# Fitting a nanobody to a PadR-family regulator

A protein surface that mixes acids, arginines and exposed tyrosines poses an awkward chemical problem. A binder has to cover the greasy patches while finding a partner for each charged group it takes away from water. Our site is such a surface, spread over the helices, strands and loops of a PadR-family DNA-binding transcriptional regulator from Actinomycetes.

The target sequence: MDTPLREPTYLILTALAAEPLHGYGIIGEVSALSDGRVALRPGTLYGALDRLVDAGLVEVDREEVVDGRLRRYYRLSPSGDATLAAETERMRRNVEAATARLRRRAAARTGAHLAGGLA

The starting nanobody: EVQLVESGGGLVKPGGSLRLSCAASGFTFSDYIMAWFRQAPGKEREFVSAIMSPTFTYYADSVKGRFTISRDNAKNSLYLQMNSLRAEDTAVYYCARLKDDGIIIRDNNAYYWGQGTLVTVSS

Here is the predicted structure of the unmutated complex.
Amino acid sequence: MDTPLREPTYLILTALAAEPLHGYGIIGEVSALSDGRVALRPGTLYGALDRLVDAGLVEVDREEVVDGRLRRYYRLSPSGDATLAAETERMRRNVEAATARLRRRAAARTGAHLAGGLA
Amino acid sequence: EVQLVESGGGLVKPGGSLRLSCAASGFTFSDYIMAWFRQAPGKEREFVSAIMSPTFTYYADSVKGRFTISRDNAKNSLYLQMNSLRAEDTAVYYCARLKDDGIIIRDNNAYYWGQGTLVTVSS
Repeated sequence: MDTPLREPTYLILTALAAEPLHGYGIIGEVSALSDGRVALRPGTLYGALDRLVDAGLVEVDREEVVDGRLRRYYRLSPSGDATLAAETERMRRNVEAATARLRRRAAARTGAHLAGGLA
Repeated sequence: EVQLVESGGGLVKPGGSLRLSCAASGFTFSDYIMAWFRQAPGKEREFVSAIMSPTFTYYADSVKGRFTISRDNAKNSLYLQMNSLRAEDTAVYYCARLKDDGIIIRDNNAYYWGQGTLVTVSS
């Protein structure tokens, strides 16, 4: 798969990297990780998890019924871990490249102010 | 507004099959967990099945192996395939959409309801 992960998918994998989670746990972690920008609805989440399980990136860990609530826990698979790591490295390189260019632009502006003093 | 319209009920002999459908409108169907409940005469409404996704379904013990829940998000439709029907399956069957809480199997207040479709299993 050469296509970059969409942000909601990346955040689902990130949430599962810490520990197995059930659907509500994943929704909560994705919201926390994104400062509320990504708010998954249950149907959308479970559809995404189905696709991730089918792709081998996520696995069903266990199922239980607690206080009348059905919960299925998911975990990151070894392939999911590798995919998350690769995507993280791709983003890290992009962040470092942008940071370097932003620093040069800021330095050029500071230098222009000093040069305006007739150096 | 949320609207759920069940169809496909009728009279069937023991051992027979029937397929229930539910047409949903008034909300983004694919965003929500859907369920079937039923109510036999003189009994409380009871959980039958829920579907969270094509690979994540749940069934009451009384219908496991005989009933299959499915959904078609492109058609905004929920289905219940009922095989090996028994007299005790006679009930009004209700399509249900979970409000925004988790999968609550027993709490009637957690769902929006359709009007129901009658299934009668009789010789």

Numbering is sequential along each chain and follows no antibody scheme. Every structure and effect on binding here is a computed best guess, and none is measured. Each step makes one or more replacements in the incumbent, the best design so far.

## P54K

Should P54K be avoided? No, it greatly boosts predicted binding, and the variant becomes the incumbent.

Pro54, in the binder's CDR2 loop, only grazes target Asp50. Lys54 makes a backbone hydrogen bond to that residue and a salt bridge to target Asp54. Proline has no backbone NH to donate, so removing it may matter more than adding a charge.

The pose also shifts. Binder Met52 and Thr55 gain packing against target Pro42 and Val53, respectively, while hydrogen bonds from CDR1 to target Arg41 and Thr44 disappear.

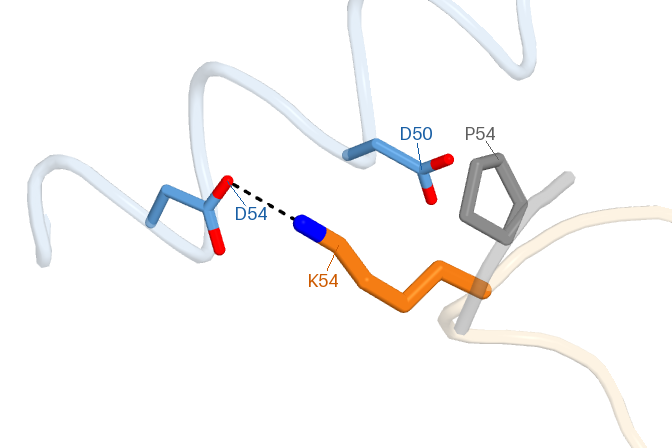
P54K, with the old side chain in gray, the new one in orange, and target Asp50 and Asp54 in blue. Here and below, any dashes link polar atoms that lie close in one sampled model; the discussion ignores those that don't recur across predictions.

## T57Q/Y58I/D101Y

Does the binder attach better after T57Q/Y58I/D101Y? No, it is predicted to attach about as before, so the incumbent stays.

In CDR2, Gln57 keeps threonine's backbone hydrogen bond to target Arg72, while Ile58 retains target Leu70 but loses Glu63. In CDR3, Tyr101 gives up aspartate's hydrogen bonds to target His22 and Tyr24. It still lies against Tyr24, and adds contact with target Pro42 and a backbone bond to Arg69. The gains and losses may cancel.

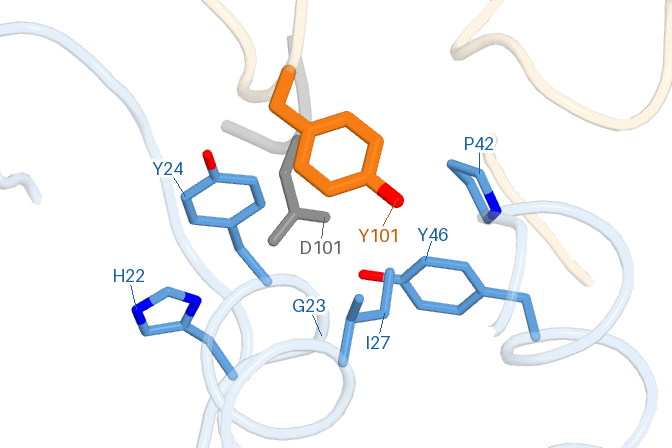
D101Y among target His22, Tyr24, Ile27, Pro42 and Tyr46.

## S53Y/F56E/D100E

Does S53Y/F56E/D100E reduce the binder's hold? Yes, the predicted hold is much reduced, and the variant is dropped.

In the incumbent, Ser53 hydrogen-bonds to target Asp50, Phe56 rests against target Tyr46 and Arg72, and Asp100 pairs with target Arg69. The variant cannot be placed reliably, so its contacts are unknown. Tyrosine may crowd position 53, and glutamate is a poor stand-in for a ring at 56, but neither effect is isolated.

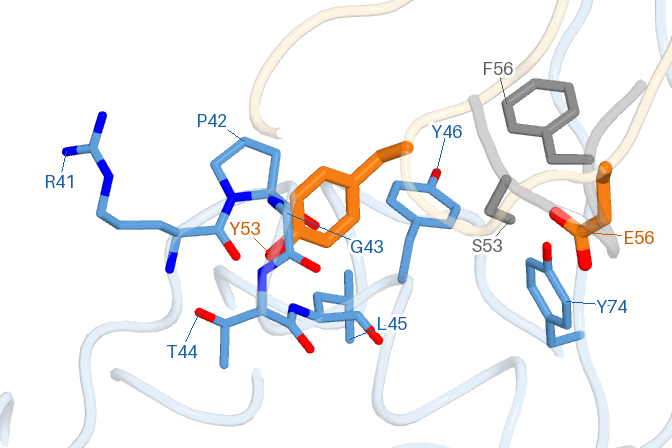
S53Y and F56E laid onto the earlier pose, near target Arg41 through Tyr46 and Tyr74.

## S30T

What is the impact of S30T on binding strength? Predicted strength is essentially unaffected, and Ser30 stays.

Serine and threonine at this CDR1 position both merely brush target Gly43. The extra methyl group apparently finds little to do.

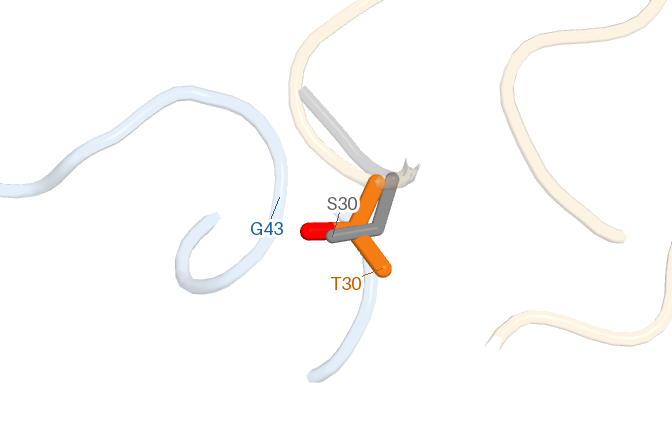
S30T beside target Gly43.

## S30G/D31R/D101I

Does S30G/D31R/D101I bind more tightly or more loosely than the incumbent? Far more loosely in the prediction, so it is set aside.

The incumbent's Asp31 forms a salt bridge with target Arg41 and hydrogen-bonds to the backbone of target Gly43. Arginine there would bring two positive charges together, a plausible reason why no trustworthy pose emerges. Gly30 may also loosen CDR1, and Ile101 lacks aspartate's hydrogen-bonding side chain.

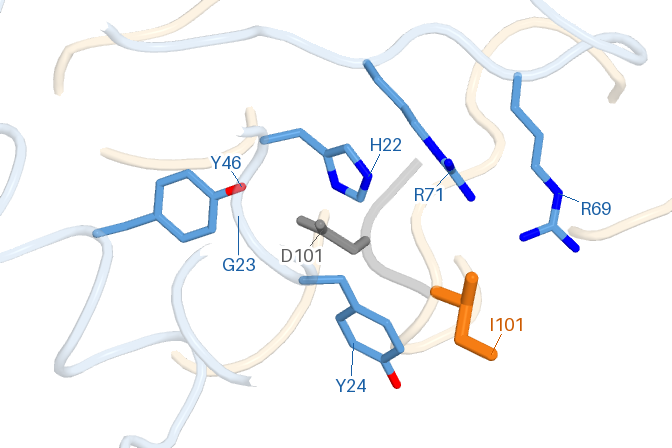
D101I laid onto the earlier pose, near target His22, Tyr24, Tyr46, Arg69 and Arg71.

## S53P/F56E/Y58F

Does S53P/F56E/Y58F show enhanced affinity over the incumbent? No, predicted affinity is sharply diminished, and the incumbent stands.

The modelled pose is too uncertain to read, but all three CDR2 replacements remove something. Proline lacks serine's hydroxyl near target Asp50, glutamate replaces the ring against target Tyr46 and Arg72, and phenylalanine drops a hydroxyl from the ring touching target Glu63 and Leu70. Both variants carrying F56E fare badly, though both also alter Ser53.

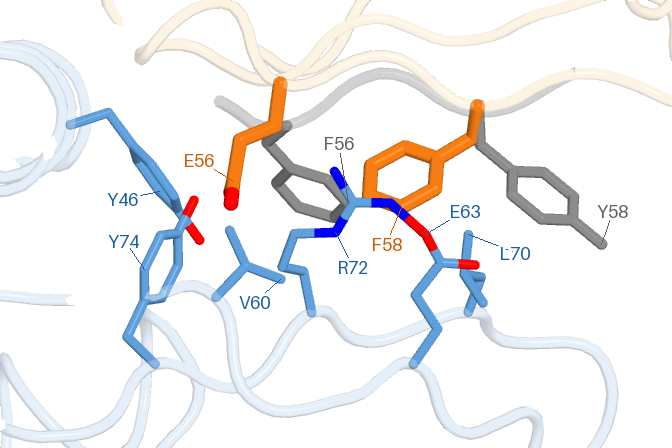
F56E and Y58F laid onto the earlier pose, near target Tyr46, Glu63, Leu70 and Arg72.

## M52T

Should M52T be avoided? Yes, predicted binding drops steeply, and Met52 stays.

This CDR2 methionine lies against target Pro42 and Tyr46. Threonine is shorter, branched and more polar, and probably cannot span that hydrophobic patch. This one replacement is enough to leave the binder without a dependable pose.

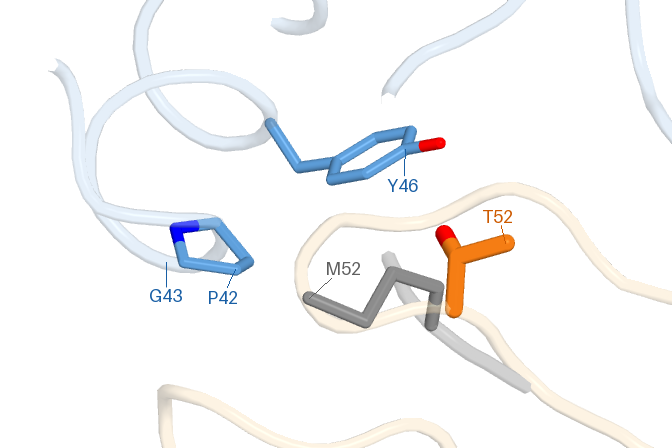
M52T laid onto the earlier pose, beside target Pro42, Gly43 and Tyr46.

## K54F/D100E/I104L

After K54F/D100E/I104L, does the binder attach better? No, modelled attachment is about as before, and nothing is carried forward.

Phe54 loses the salt bridge to target Asp54 but keeps the backbone bond to Asp50, which fits the idea that this position's backbone matters most. In CDR3, Glu100 loses the salt bridge to target Arg69. Leu104 moves from Arg69 to target Leu70, packing there and taking over a backbone bond from binder Ile103. Both salt bridges look dispensable here, although the new packing may mask a cost.

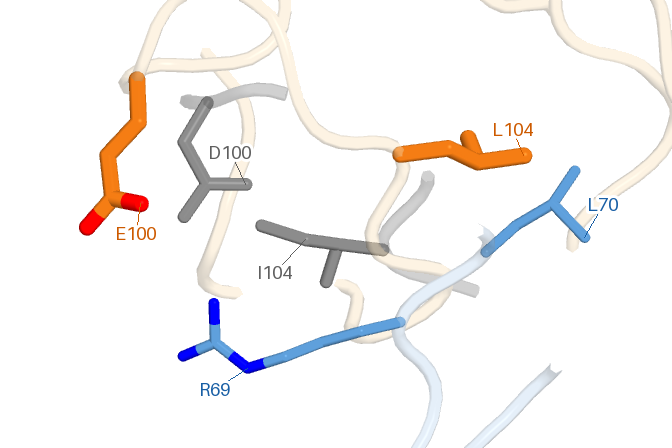
I104L and D100E beside target Arg69 and Leu70, with the old binder laid onto the new pose.

## S30T/I104Y/I105L

Does S30T/I104Y/I105L weaken the hold on the target? No, the predicted hold becomes firmer, and all three replacements enter the incumbent.

Tyr104 keeps isoleucine's packing against target Arg69 and adds a hydrogen bond to it. A flat ring with a polar tip suits arginine well. Thr30 still only skims target Gly43, and Leu105 preserves the backbone bond to target Gly68. Tyr104 is a plausible source of the gain, but it is not tested alone.

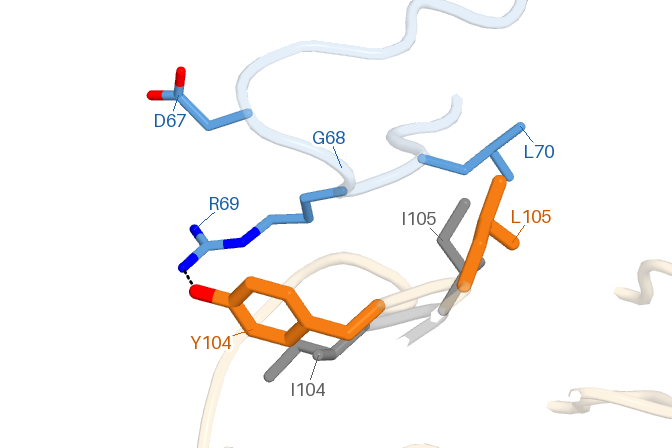
I104Y and I105L beside target Asp67, Gly68, Arg69 and Leu70.

## D101F

How does D101F affect binding strength? Computed strength is about the same, so Asp101 remains.

The aspartate hydrogen-bonds to target His22 and Tyr24, and through its backbone to Arg69. Phenylalanine trades those bonds for packing against target Tyr24, Ile27, Pro42 and Tyr46. This part of the site seems to accept either a polar or an aromatic partner.

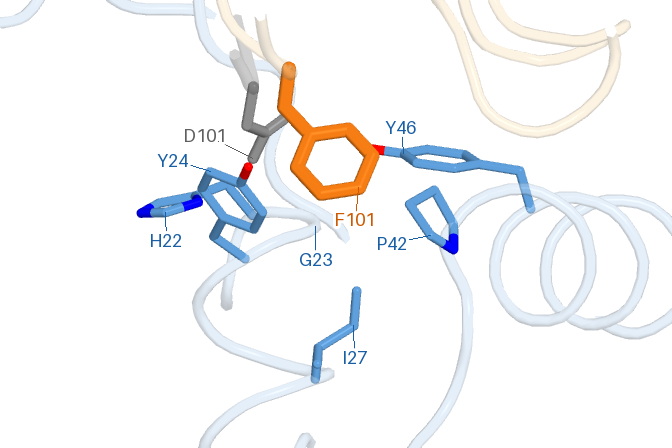
D101F among target His22, Tyr24, Ile27, Pro42 and Tyr46.

## D31Q/S53N

Is D31Q/S53N a tighter or a looser binder than the incumbent? It is predicted to be much looser and is discarded.

No reliable pose shows what the new residues do. Neutral glutamine cannot reproduce Asp31's salt bridge with target Arg41, and asparagine may be too large to copy Ser53's hydrogen bond to target Asp50. Either or both could be responsible.

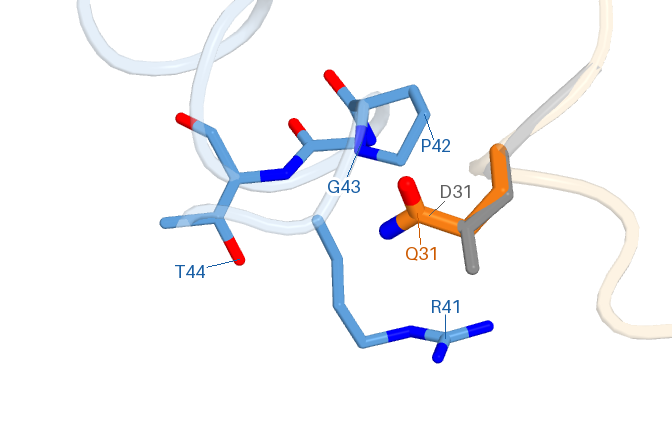
D31Q laid onto the earlier pose, beside target Arg41, Pro42, Gly43 and Thr44.

## D31I/S53L/Y104T

Does D31I/S53L/Y104T improve on the incumbent's affinity? No, expected affinity is greatly diminished, and the incumbent is kept.

The binder's placement is again uncertain. Hydrocarbon side chains replace the polar partners of target Arg41 and Asp50, which could leave those charges unsatisfied. Threonine also offers target Arg69 less surface than Tyr104 does.

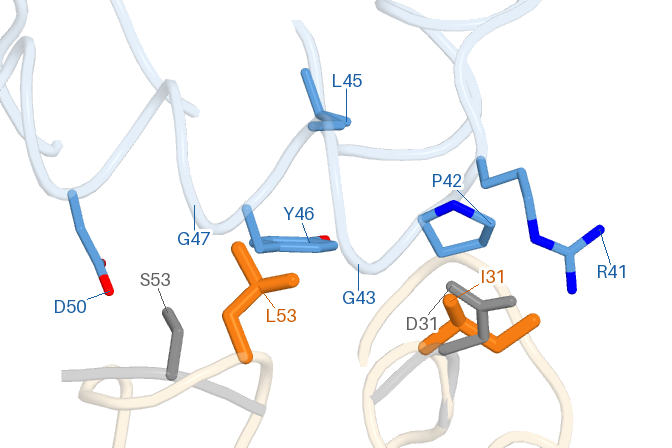
D31I and S53L laid onto the earlier pose, near target Arg41, Gly43, Tyr46 and Asp50.

## F56G

Is F56G a replacement to avoid? Yes, predicted binding falls sharply, and Phe56 stays.

Glycine removes the ring that meets target Tyr46 and Arg72, and no convincing pose remains. Since nothing else changes, Phe56 itself evidently matters, probably through its packing, though glycine may also make CDR2 too flexible.

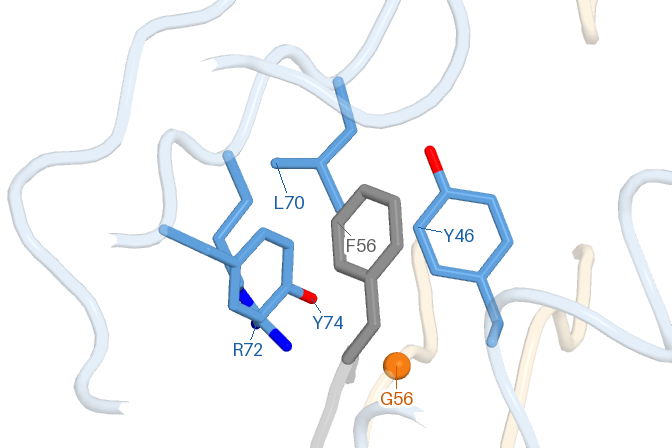
F56G beside target Tyr46, Leu70, Arg72 and Tyr74.

## T55G/Y58L

Does the binder attach better with T55G/Y58L? No, it is predicted to attach far less well, and neither replacement is kept.

The incumbent's Thr55 hydrogen-bonds to target Asp50, Arg72 and Tyr74 and nestles against target Val53, using its backbone and its side chain. Tyr58 touches target Glu63 and Leu70. The variant has no well-defined pose. Isoleucine is tolerated at 58 in an earlier combination, so suspicion falls mainly on T55G, without proof.

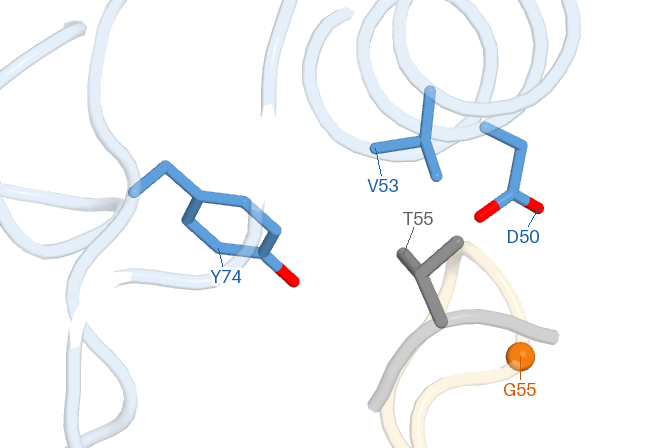
T55G laid onto the earlier pose, beside target Asp50, Val53 and Tyr74.

## T30I/T57W

What does T30I/T57W do to binding strength? Predicted strength increases, and the variant becomes the incumbent.

Ile30 settles against target Gly43, which threonine hardly reaches. Glycine leaves its backbone exposed, which may suit a larger nonpolar neighbor. Trp57 simply keeps the backbone bond to target Arg72, so its contacts explain no gain. Nearby, binder Lys54 takes over packing against target Asp50 from Thr55, and binder Phe56 reaches target Arg71. The credit cannot be divided between the two replacements.

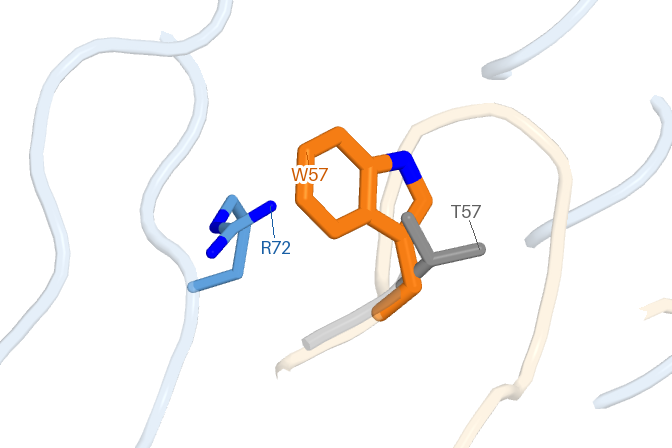
T57W beside target Arg72.

## What this target wants

The best design carries S30I/P54K/T57W/I104Y/I105L. It is predicted to bind far better than the starting nanobody, with a confidently modelled interface.

Its sequence: EVQLVESGGGLVKPGGSLRLSCAASGFTFIDYIMAWFRQAPGKEREFVSAIMSKTFWYYADSVKGRFTISRDNAKNSLYLQMNSLRAEDTAVYYCARLKDDGIYLRDNNAYYWGQGTLVTVSS

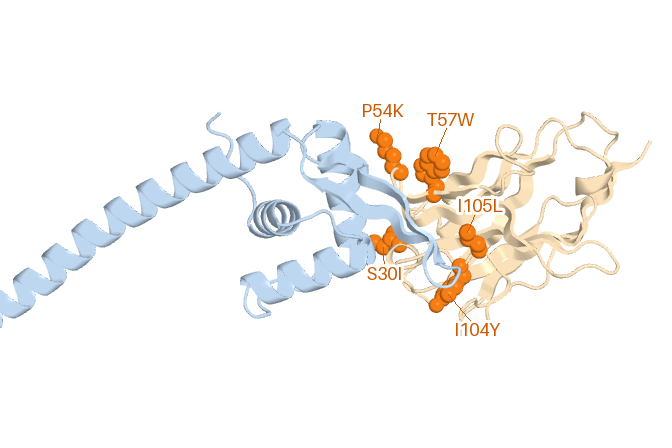
The final complex, with the target in pale blue, the binder in pale orange, and side chains that differ from the start as orange spheres.

The predictions favor an interface built around CDR2. They call for a long hydrophobic Met52 and an aromatic Phe56 against target Tyr46, and probably for small hydroxyl-bearing Ser53 and Thr55 beside target Asp50. Position 54 seems to need a backbone that can donate a hydrogen bond, with lysine adding a salt bridge.

Around that core, the favored binder has acidic Asp31 facing target Arg41, and CDR3 backbone bonds to target Gly68 and Leu70. Ile30 with Trp57, and Tyr104 with Leu105, are supported only in combination. Binder positions 58, 100 and 101 appear more forgiving.

The clearest predicted warnings are against shrinking Met52 or removing the ring of Phe56. The combined replacements also argue against restoring less polar chemistry at position 55, or giving up the charge of Asp31 or the small, polar side chain of Ser53.